# Tuning an antibody Fv against the PPIase domain of trigger factor

The target, the FKBP-type PPIase domain of Rhizorhabdus wittichii trigger factor: GDLVVLDFAGSVDGVAFEGGTGTGMSVELGSGRLIPGFEDQLEGIKKGESRSLNVTFPKDYGEKSLAGKAAVFEVTATDVRVPGET

The starting antibody Fv, VH and VL: VH: EVQLVQSGAEVKKPGESLKISCKGSGYDFDYYWIGWVRQMPGKGLEWMGDINLYNDKITYSEKFKVQVTISADKSISTAYLQWSSLKASDTAMYYCARGDYPEGGFEISGYAYWGQGTLVTVSS VL: DIVMTQTPLSLSVTPGQPASISCRSSQSLVDRNGNTWLHWYLQKPGQSPQLLIYKVSNRASGVPDRFSGSGSGTDFTLKISRVEAEDVGVYYCSQDIDLPVTFGQGTKVEIK

This is the structural model for those sequences.
């Protein structure tokens, strides 16, 4: 699907974690590369829309402080593009 | 400990069917995709396709698209590669492999874990 | 399909000496986020492939620091600072920025 450009801020138990905040991240919906649940919860997002995404890190995740933890990502779509357009 | 254990070696005749398996353990099976890689005797690695176990999306290399079927049974954490009619040219080692989330990234990349391989020999 | 070309295809090295393997891609491996999706694998004799380096320069868990990767865009290098007997095998570069995933032809490293 669609290409979404996001600003995001992630937290575990209300506490921001290193690497959990960023701007201008491009996500191709349906790519399957991101942690499960992340792309699914962005379906239908419009430019300028904000959402809270609920994601659980896999138990074998390489960053031990995050492994198995539930996180909330506050995201804002700064751009949404139709497939094939750059 | 993440492990991928493949089914044992197979000796088959042309025209026979075959389904080989790759069982994942030590991780959340539905969080990842499983790729299949062929290695013909004395040759390099060829990607055949993969299955995303979260969304069930299957992607095939165009070369293998009509030759094999990729599937999975999530209830037993097992991915499959299947032929309906084997050819002698299917003689090869077949690996399954799983990606990983490297260095705390959000994107799965590369094949960090590999099965031990299943040798398939097809001869008359 | 993105073609991955390795040079040399075979390399015979005196123990303790450095080795260098080149990999070139037919297209840029850099995505919209600036990530470069180039990986290196080692297949030791009789074994499954193992991930050595991911995303150009990052060593996989357990990989000794004598292995290093570098490069950008379409031109990449794997270096072994001092080759040891356990480093013998076939080295493959690979891209997964686009499907199908593709591998280089492999570089066979032997001890002379």

Numbering is sequential along each chain, not by an antibody scheme. Binder residues carry a VH or VL label, and unlabelled residues belong to the target.

The site centred on a hydrophobic pocket of Phe8, Ile35, Phe57 and Phe73, into which CDR-H3 reached. One flanking loop ran from Gly30 through Arg33 to Gly37, with Asp40 on the helix beyond; another carried Pro58, Asp60 and Tyr61. VL met the strand at Met25 and Ser26.

All structures and outcomes here came from computation, not from experiments. Each mutant was compared with the parent sequence, the best design at that point, and its replacements were carried forward only if it did better.

## Mutant 1

With VH p.Leu53Ile/p.Phe106Tyr, predicted binding held steady, and the parent sequence stayed. VH Tyr106 lay against Phe8, Phe57 and Phe73 as the phenylalanine had. It gained a hydrogen bond to the Gly19 backbone but lost the backbone pairing with Ile35, possibly an even trade. VH position 53 had no lasting target contact with either side chain.

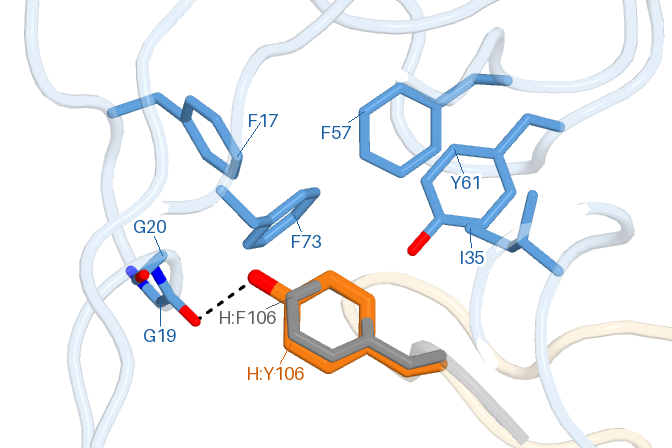
VH p.Phe106Tyr, with the old side chain in gray, the new one in orange, and target residues including Gly19, Ile35 and Phe57 in blue. Each close-up shows one of several predicted models, with close polar atoms joined by dashes; the text follows the consensus of the predictions, so the two can differ.

## Mutant 2

Once VH p.Gly105Ser/p.Phe106Tyr/p.Ser109His was made, the Fv was predicted to bind better. VH His109 rested against Arg33 and hydrogen-bonded to it, where serine had made no stable contact. VH Tyr106 now bonded to both Gly19 and Ile35, while VH Ser105 preserved the backbone bond to Tyr61. The added polar contacts plausibly helped, though no replacement could take sole credit. All three entered the parent sequence.

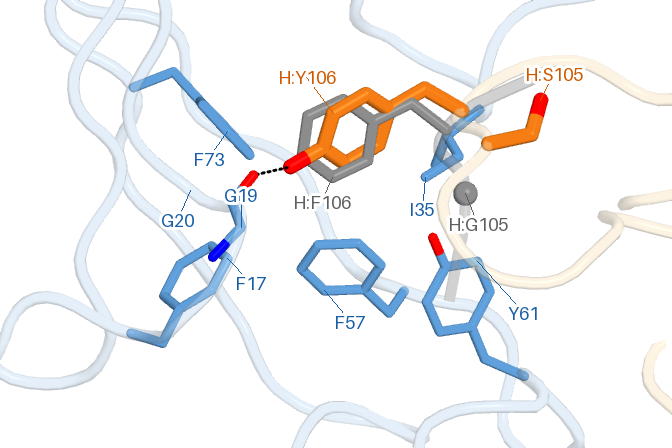
VH p.Gly105Ser/p.Phe106Tyr with target Gly19, Ile35, Phe57 and Tyr61.

## Mutant 3

The VH p.Asn52Phe/p.Glu107Tyr mutant was expected to bind far more weakly than the parent sequence. VH Asn52 had hydrogen-bonded to the Gly32 backbone; phenylalanine, with no polar group, leaned on Pro36 instead. VH Tyr107 still touched Arg33 and Leu34, but VH Tyr54 lost its bond to Asp40 and VH Tyr106 lost contact with Phe8. Two bulky rings may have disturbed the fit.

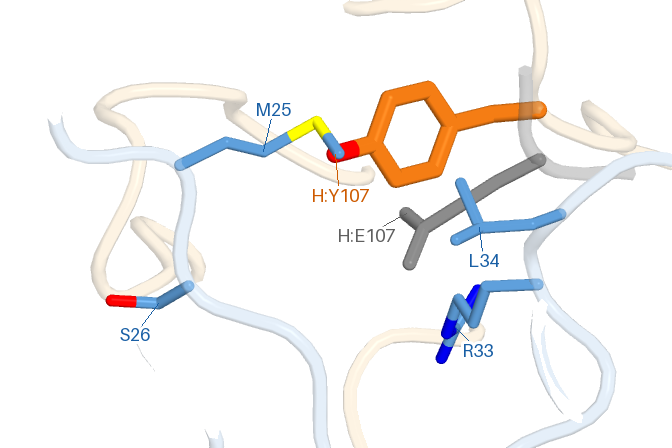
VH p.Glu107Tyr beside target Met25, Ser26, Arg33 and Leu34.

## Mutant 4

VH p.Lys57Asp/p.Tyr106Asp weakened predicted affinity. VH Asp106 kept the backbone pairing with Ile35 but gave up all the pocket packing and the Gly19 bond. A short, charged side chain is generally a poor partner for three phenylalanines. VH Asp57 also only grazed Gly30, whose backbone the lysine had bonded, so either replacement could have contributed.

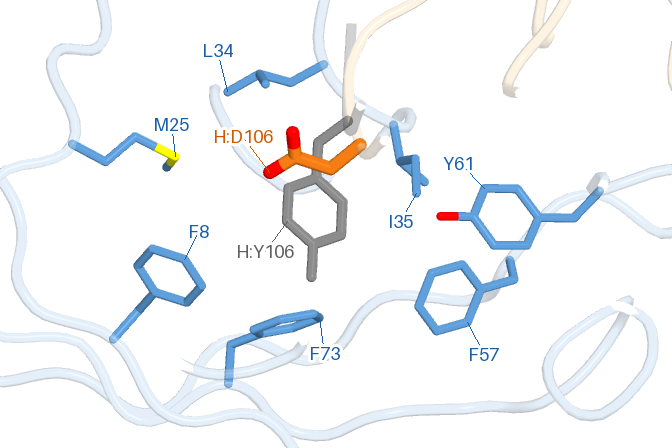
VH p.Tyr106Asp among target Phe8, Ile35, Phe57 and Phe73.

## Mutant 5

With VH p.Asp28Phe/p.Tyr54Phe, the complex was predicted to form far less readily. The mutant could not be placed reliably on the target, so its contacts were unknown. In the parent sequence, VH Asp28 had hydrogen-bonded to the Lys59 backbone and VH Tyr54 to Asp40. Phenylalanine side chains can make neither bond, which may have outweighed relieving the repulsion between VH Asp28 and target Asp60.

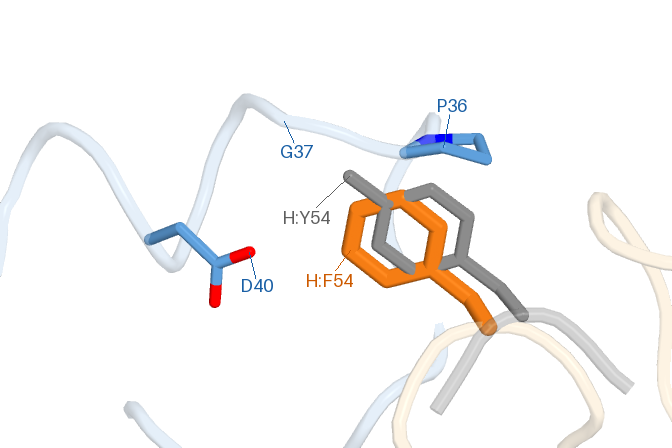
VH p.Tyr54Phe near target Pro36, Gly37 and Asp40.

## Mutant 6

After VH p.Tyr101Phe/VL p.Arg32His, the modelled Fv held the target more loosely than the parent sequence did. Direct contacts explained little: VH Phe101 kept Ile35, Pro58 and Tyr61 and added Leu34, while VL His32 still met Leu3 and Ser26. The cost may have arisen at Arg33, which lost its packing with VH His109 and its bond to the VL Asp96 backbone.

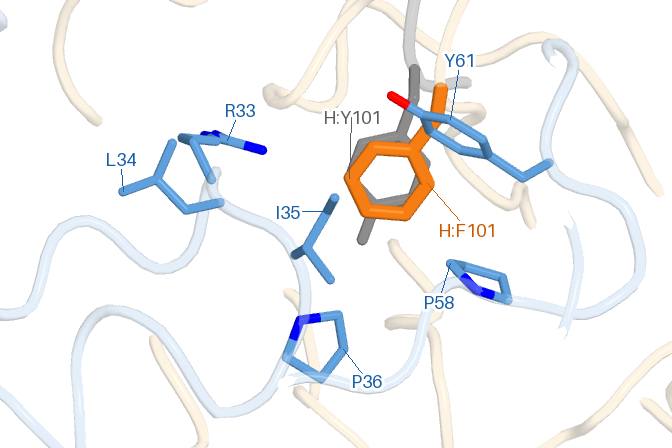
VH p.Tyr101Phe with target Leu34, Ile35, Pro58 and Tyr61.

## Mutant 7

With VH p.Tyr101Asp/p.Tyr106Phe, predicted binding deteriorated. VH Asp101 hydrogen-bonded to Tyr61 and paired backbones with Glu63, but no longer covered Ile35 and Pro58. VH Phe106 stayed in the pocket without the Gly19 bond, and VH Asp28 let go of Lys59. The new polar contacts apparently did not repay these losses.

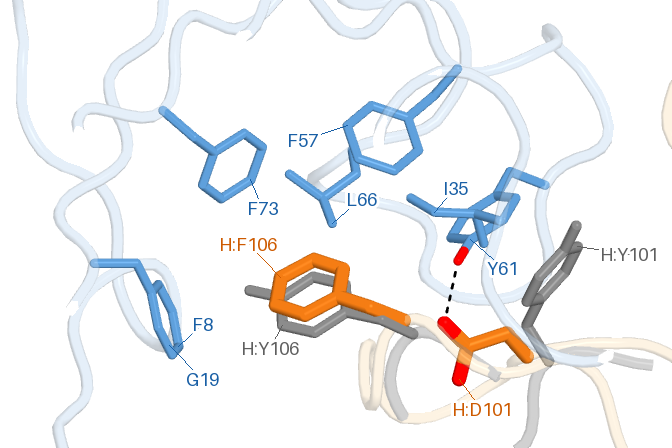
VH p.Tyr101Asp/p.Tyr106Phe with target Phe8, Gly19, Ile35 and Tyr61.

## Mutant 8

The VH p.Tyr31Phe/p.Ser105Arg/p.Glu107Pro mutant was expected to bind much more weakly. VH Phe31 and VH Arg105 retained their predecessors' contacts, but VH Pro107 came away from Arg33 and Leu34. Both VH Trp33 and VH Asn52 also lost bonds to Gly32. Proline restricts the backbone and may have distorted this stretch of CDR-H3, though it was not tested alone.

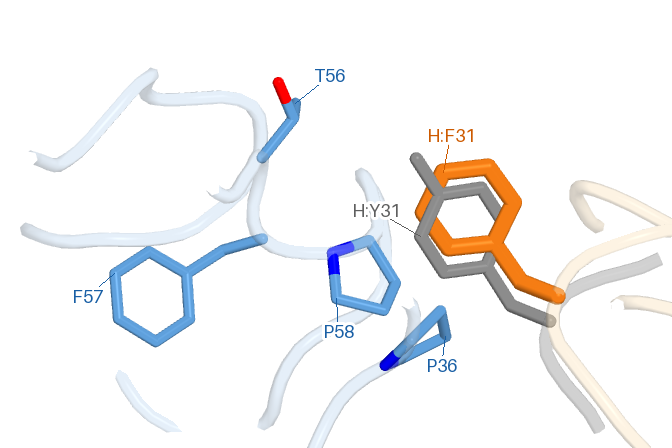
VH p.Tyr31Phe beside target Pro36, Thr56, Phe57 and Pro58.

## Mutant 9

VH p.Glu103Lys/p.Ile108Lys lowered computed affinity. VH Lys103 formed a salt bridge with Glu63 from a previously unengaged position. VH Lys108 lay along Arg33 but kept only one of the isoleucine's two backbone bonds to it, and VH Trp33 lost its hold on Gly32. The salt bridge seemingly could not offset this disturbance.

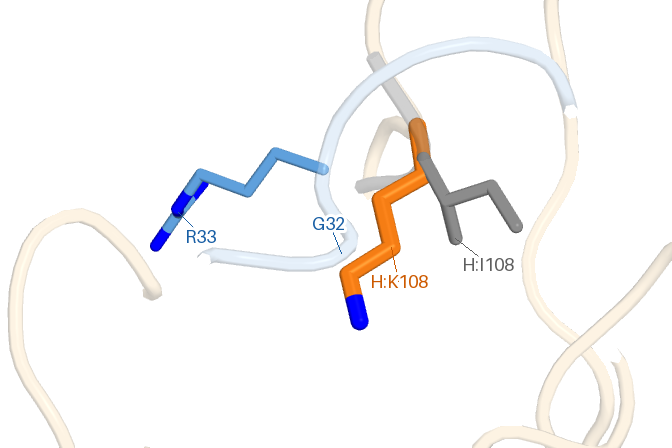
VH p.Ile108Lys next to target Gly32 and Arg33.

## Mutant 10

With VH p.Gly99Lys/p.Gly110Ala, the complex was predicted to form more readily, and both replacements joined the parent sequence. The contacts gave no clear reason. Neither glycine had engaged the target, nor did VH Ala110, and VH Lys99 sat near the like charge of Arg33. VH Ile108 gained packing against Arg33, while VH Glu107 lost Leu34. Replacing two flexible glycines may have steadied CDR-H3.

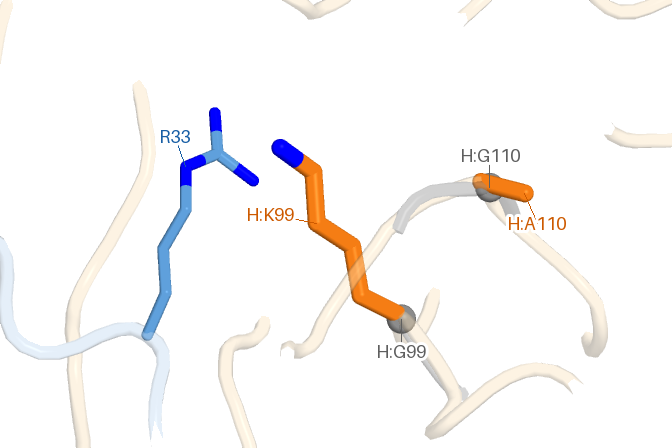
VH p.Gly99Lys/p.Gly110Ala with target Arg33.

## Mutant 11

After VH p.Asn55Arg/p.Tyr101Arg, the predicted grip was far looser. VH Arg55 made salt bridges with Glu39 and Asp40, where asparagine had only brushed Gly32. VH Arg101 bonded to the Arg33 and Leu34 backbones but abandoned Pro58 and Tyr61, and VH Tyr106 lost its pairing with Ile35. Charge pairing at the edge apparently counted for less than the fit around the pocket.

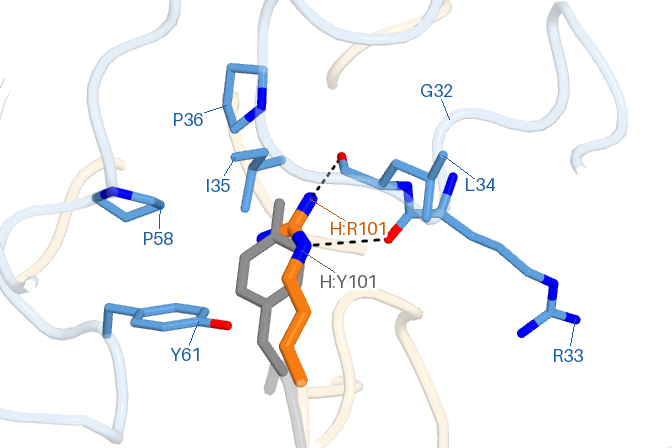
VH p.Tyr101Arg among target Arg33, Leu34, Ile35, Pro58 and Tyr61.

## Mutant 12

With VH p.Asn52Asp/p.Glu107Asp, modelled binding deteriorated sharply. Both replacements looked conservative, yet VH Asp52 lost the bond to the Gly32 backbone, perhaps because aspartate lacks asparagine's hydrogen-bond donor. VH Asp107, one methylene shorter than glutamate, scarcely reached Arg33. VH Tyr106 also slipped away from Phe8.

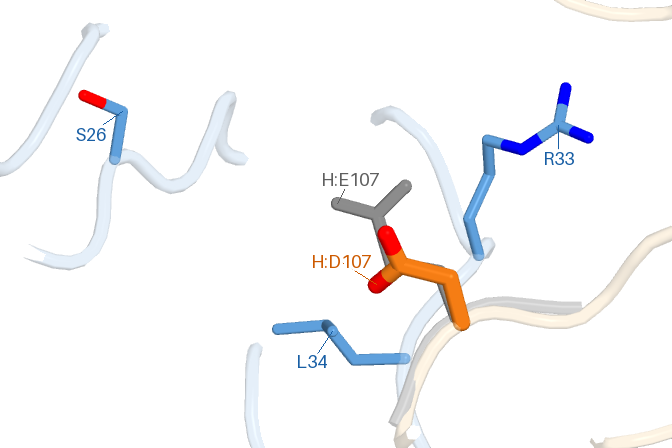
VH p.Glu107Asp near target Ser26, Arg33 and Leu34.

## Mutant 13

Once VH p.Tyr106Phe/p.Glu107Phe was made, the Fv was predicted to bind worse. VH Phe107 extended the glutamate's packing from Arg33 to Met25 and Leu34. However, VH Phe106 lacked the Gly19 bond, and the bonds from VH Asn52 to Gly32 and VH His109 to Arg33 disappeared. Extra hydrophobic contact seemed a poor exchange for them.

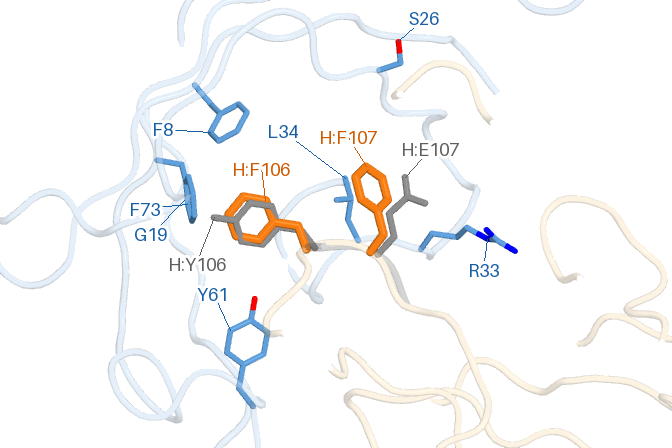
VH p.Tyr106Phe/p.Glu107Phe with target Phe8, Gly19, Arg33 and Leu34.

## Mutant 14

The VH p.Tyr32Val/p.Tyr54Met mutant was expected to bind far more weakly. VH Tyr32 had lain against Pro58 and hydrogen-bonded to Asp60; the short valine held neither. VH Met54 kept the contact with Pro36 but lost the bond to Asp40. Each tyrosine had offered a ring to a proline and a hydroxyl to an aspartate, a dual role these replacements probably could not fill.

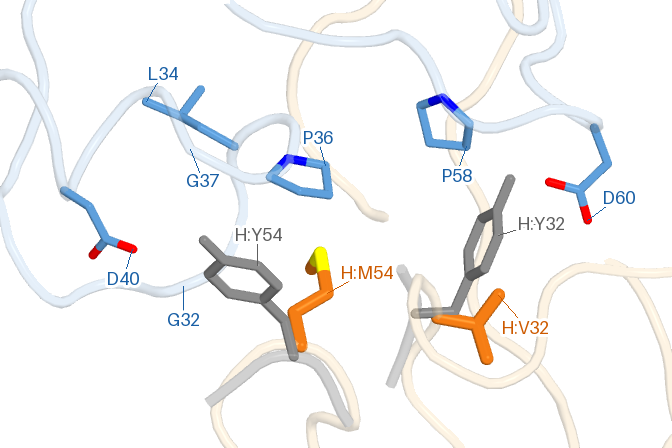
VH p.Tyr32Val/p.Tyr54Met with target Pro36, Asp40, Pro58 and Asp60.

## Mutant 15

VH p.Lys99Gly/p.Tyr106Phe/p.His109Ser, which restored three starting residues, weakened predicted affinity. VH Gly99 removed the like charge near Arg33, but VH Ser109 lost the histidine's packing and hydrogen bond there. VH Phe106 occupied the pocket without bonding to Gly19. This supported the earlier replacements as a group without separating their effects.

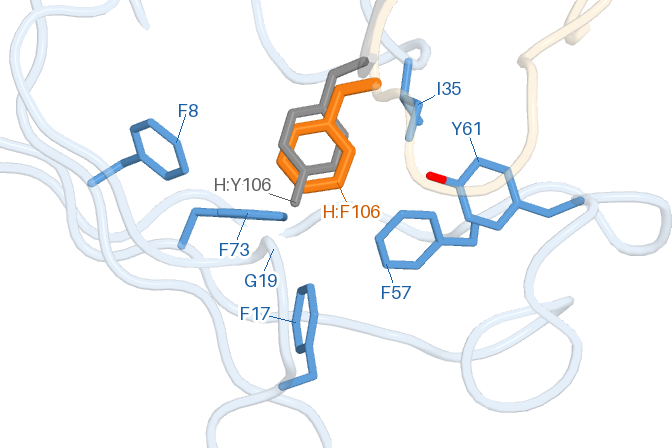
VH p.Tyr106Phe among target Phe17, Gly19, Ile35, Phe57 and Phe73.

## Mutant 16

With VH p.Tyr106Phe/p.Ile108Ala, the complex was predicted to form much less readily. VH Phe106 kept its packing but again lacked the Gly19 bond. VH Ala108 still touched Arg33, though one backbone bond to it was gone. Other mutants carrying VH p.Tyr106Phe had suffered less, hinting that the branched isoleucine helped position the backbone against Arg33.

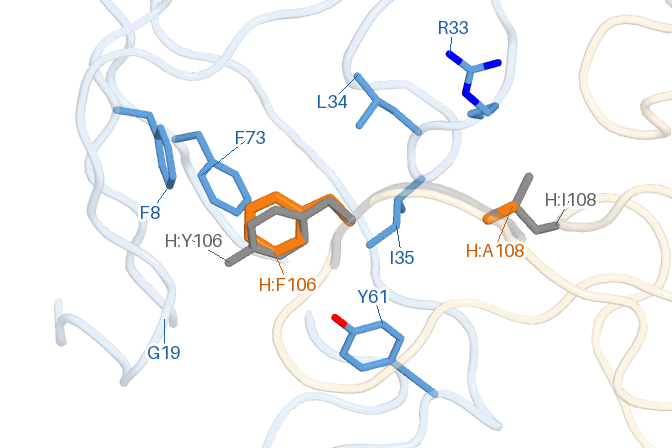
VH p.Tyr106Phe/p.Ile108Ala with target Phe8, Gly19, Arg33 and Ile35.

## Mutant 17

After VH p.Tyr31Trp/p.Tyr32Thr, the modelled Fv held on far more loosely than the parent sequence did. VH Trp31 still covered Pro36 and Pro58 but merely touched Thr56, whose backbone the tyrosine had bonded. VH Thr32 lost Pro58 and Asp60 just as valine had, again suggesting that a small side chain could not span that gap.

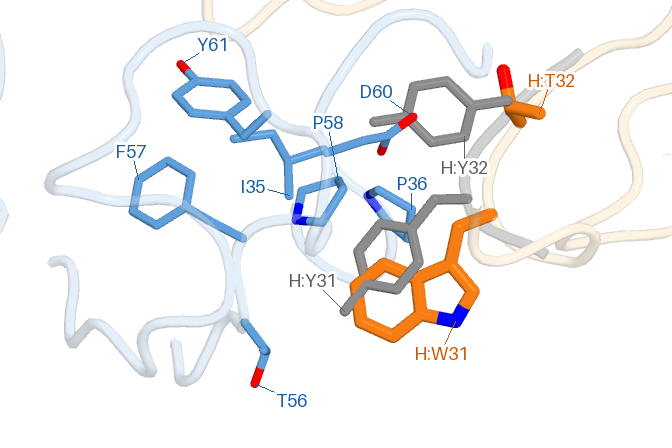
VH p.Tyr31Trp/p.Tyr32Thr beside target Pro36, Thr56, Pro58 and Asp60.

## Mutant 18

With VH p.Leu53Ile/VL p.Pro100Ser, predicted binding improved, and both replacements were kept. Neither position had a stable target contact before or after, so the effect was presumably indirect. Elsewhere, VH Tyr31 gained packing against Ile35, VH Lys57 bonded to the Gly30 backbone, and the VL Asp98 backbone bonded to Arg33. VH p.Leu53Ile had also appeared in the neutral first mutant, but with another partner and parent sequence, leaving its share unresolved.

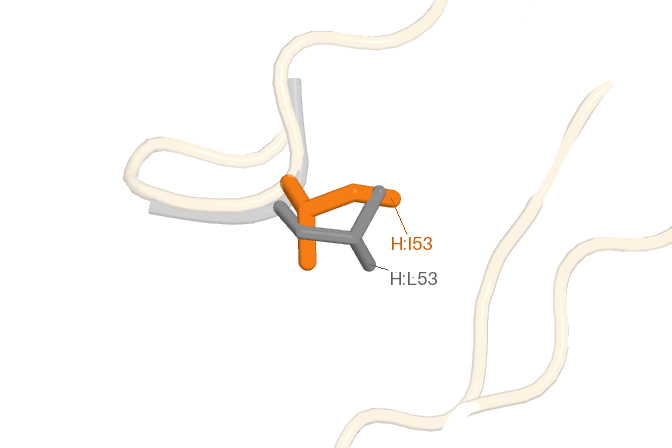
VH p.Leu53Ile, with no target residue near enough to be drawn.

## The resulting design

The best design was mutant 18: VH: EVQLVQSGAEVKKPGESLKISCKGSGYDFDYYWIGWVRQMPGKGLEWMGDINIYNDKITYSEKFKVQVTISADKSISTAYLQWSSLKASDTAMYYCARKDYPEGSYEIHAYAYWGQGTLVTVSS VL: DIVMTQTPLSLSVTPGQPASISCRSSQSLVDRNGNTWLHWYLQKPGQSPQLLIYKVSNRASGVPDRFSGSGSGTDFTLKISRVEAEDVGVYYCSQDIDLSVTFGQGTKVEIK

It carried VH p.Leu53Ile/p.Gly99Lys/p.Gly105Ser/p.Phe106Tyr/p.Ser109His/p.Gly110Ala and VL p.Pro100Ser. It was predicted to bind far better than the starting Fv, and its interface was modelled with confidence.

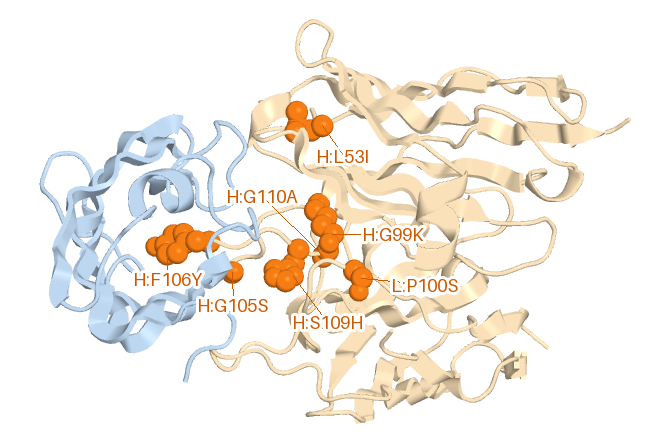
The whole final complex, with the target in pale blue, the binder in pale orange and side chains that differ from the start as orange spheres.

## What this target wants from a binder

Every mutant combined replacements, so preferences at single positions remain inferences. In the pocket, the predictions favored an aromatic ring at VH 106, preferably a tyrosine bonded to the backbones of both Gly19 and Ile35. Beside it, they favored VH Tyr101 lying over Ile35 and Tyr61.

Arg33 was the other focus. The better designs surrounded it with VH Glu107, VH Ile108, VH His109 and backbone groups from CDR-L3. Around the rim, the predictions favored tyrosines at VH 31, 32 and 54, each combining packing against a proline with a hydrogen bond, and donors at VH 52 and 57 for the backbones of Gly32 and Gly30. Positions with little direct contact, such as VH 99 and 110, were also worth varying.

The predictions disfavored mutants that put a charge at VH 101 or 106, shrank VH 32 or 108, removed the donor at VH 52 or the hydroxyl at VH 54, or replaced VH Glu107 with a ring or a shorter acid. Neither new salt bridges nor extra hydrophobic contact rescued a mutant that had given up established hydrogen bonds.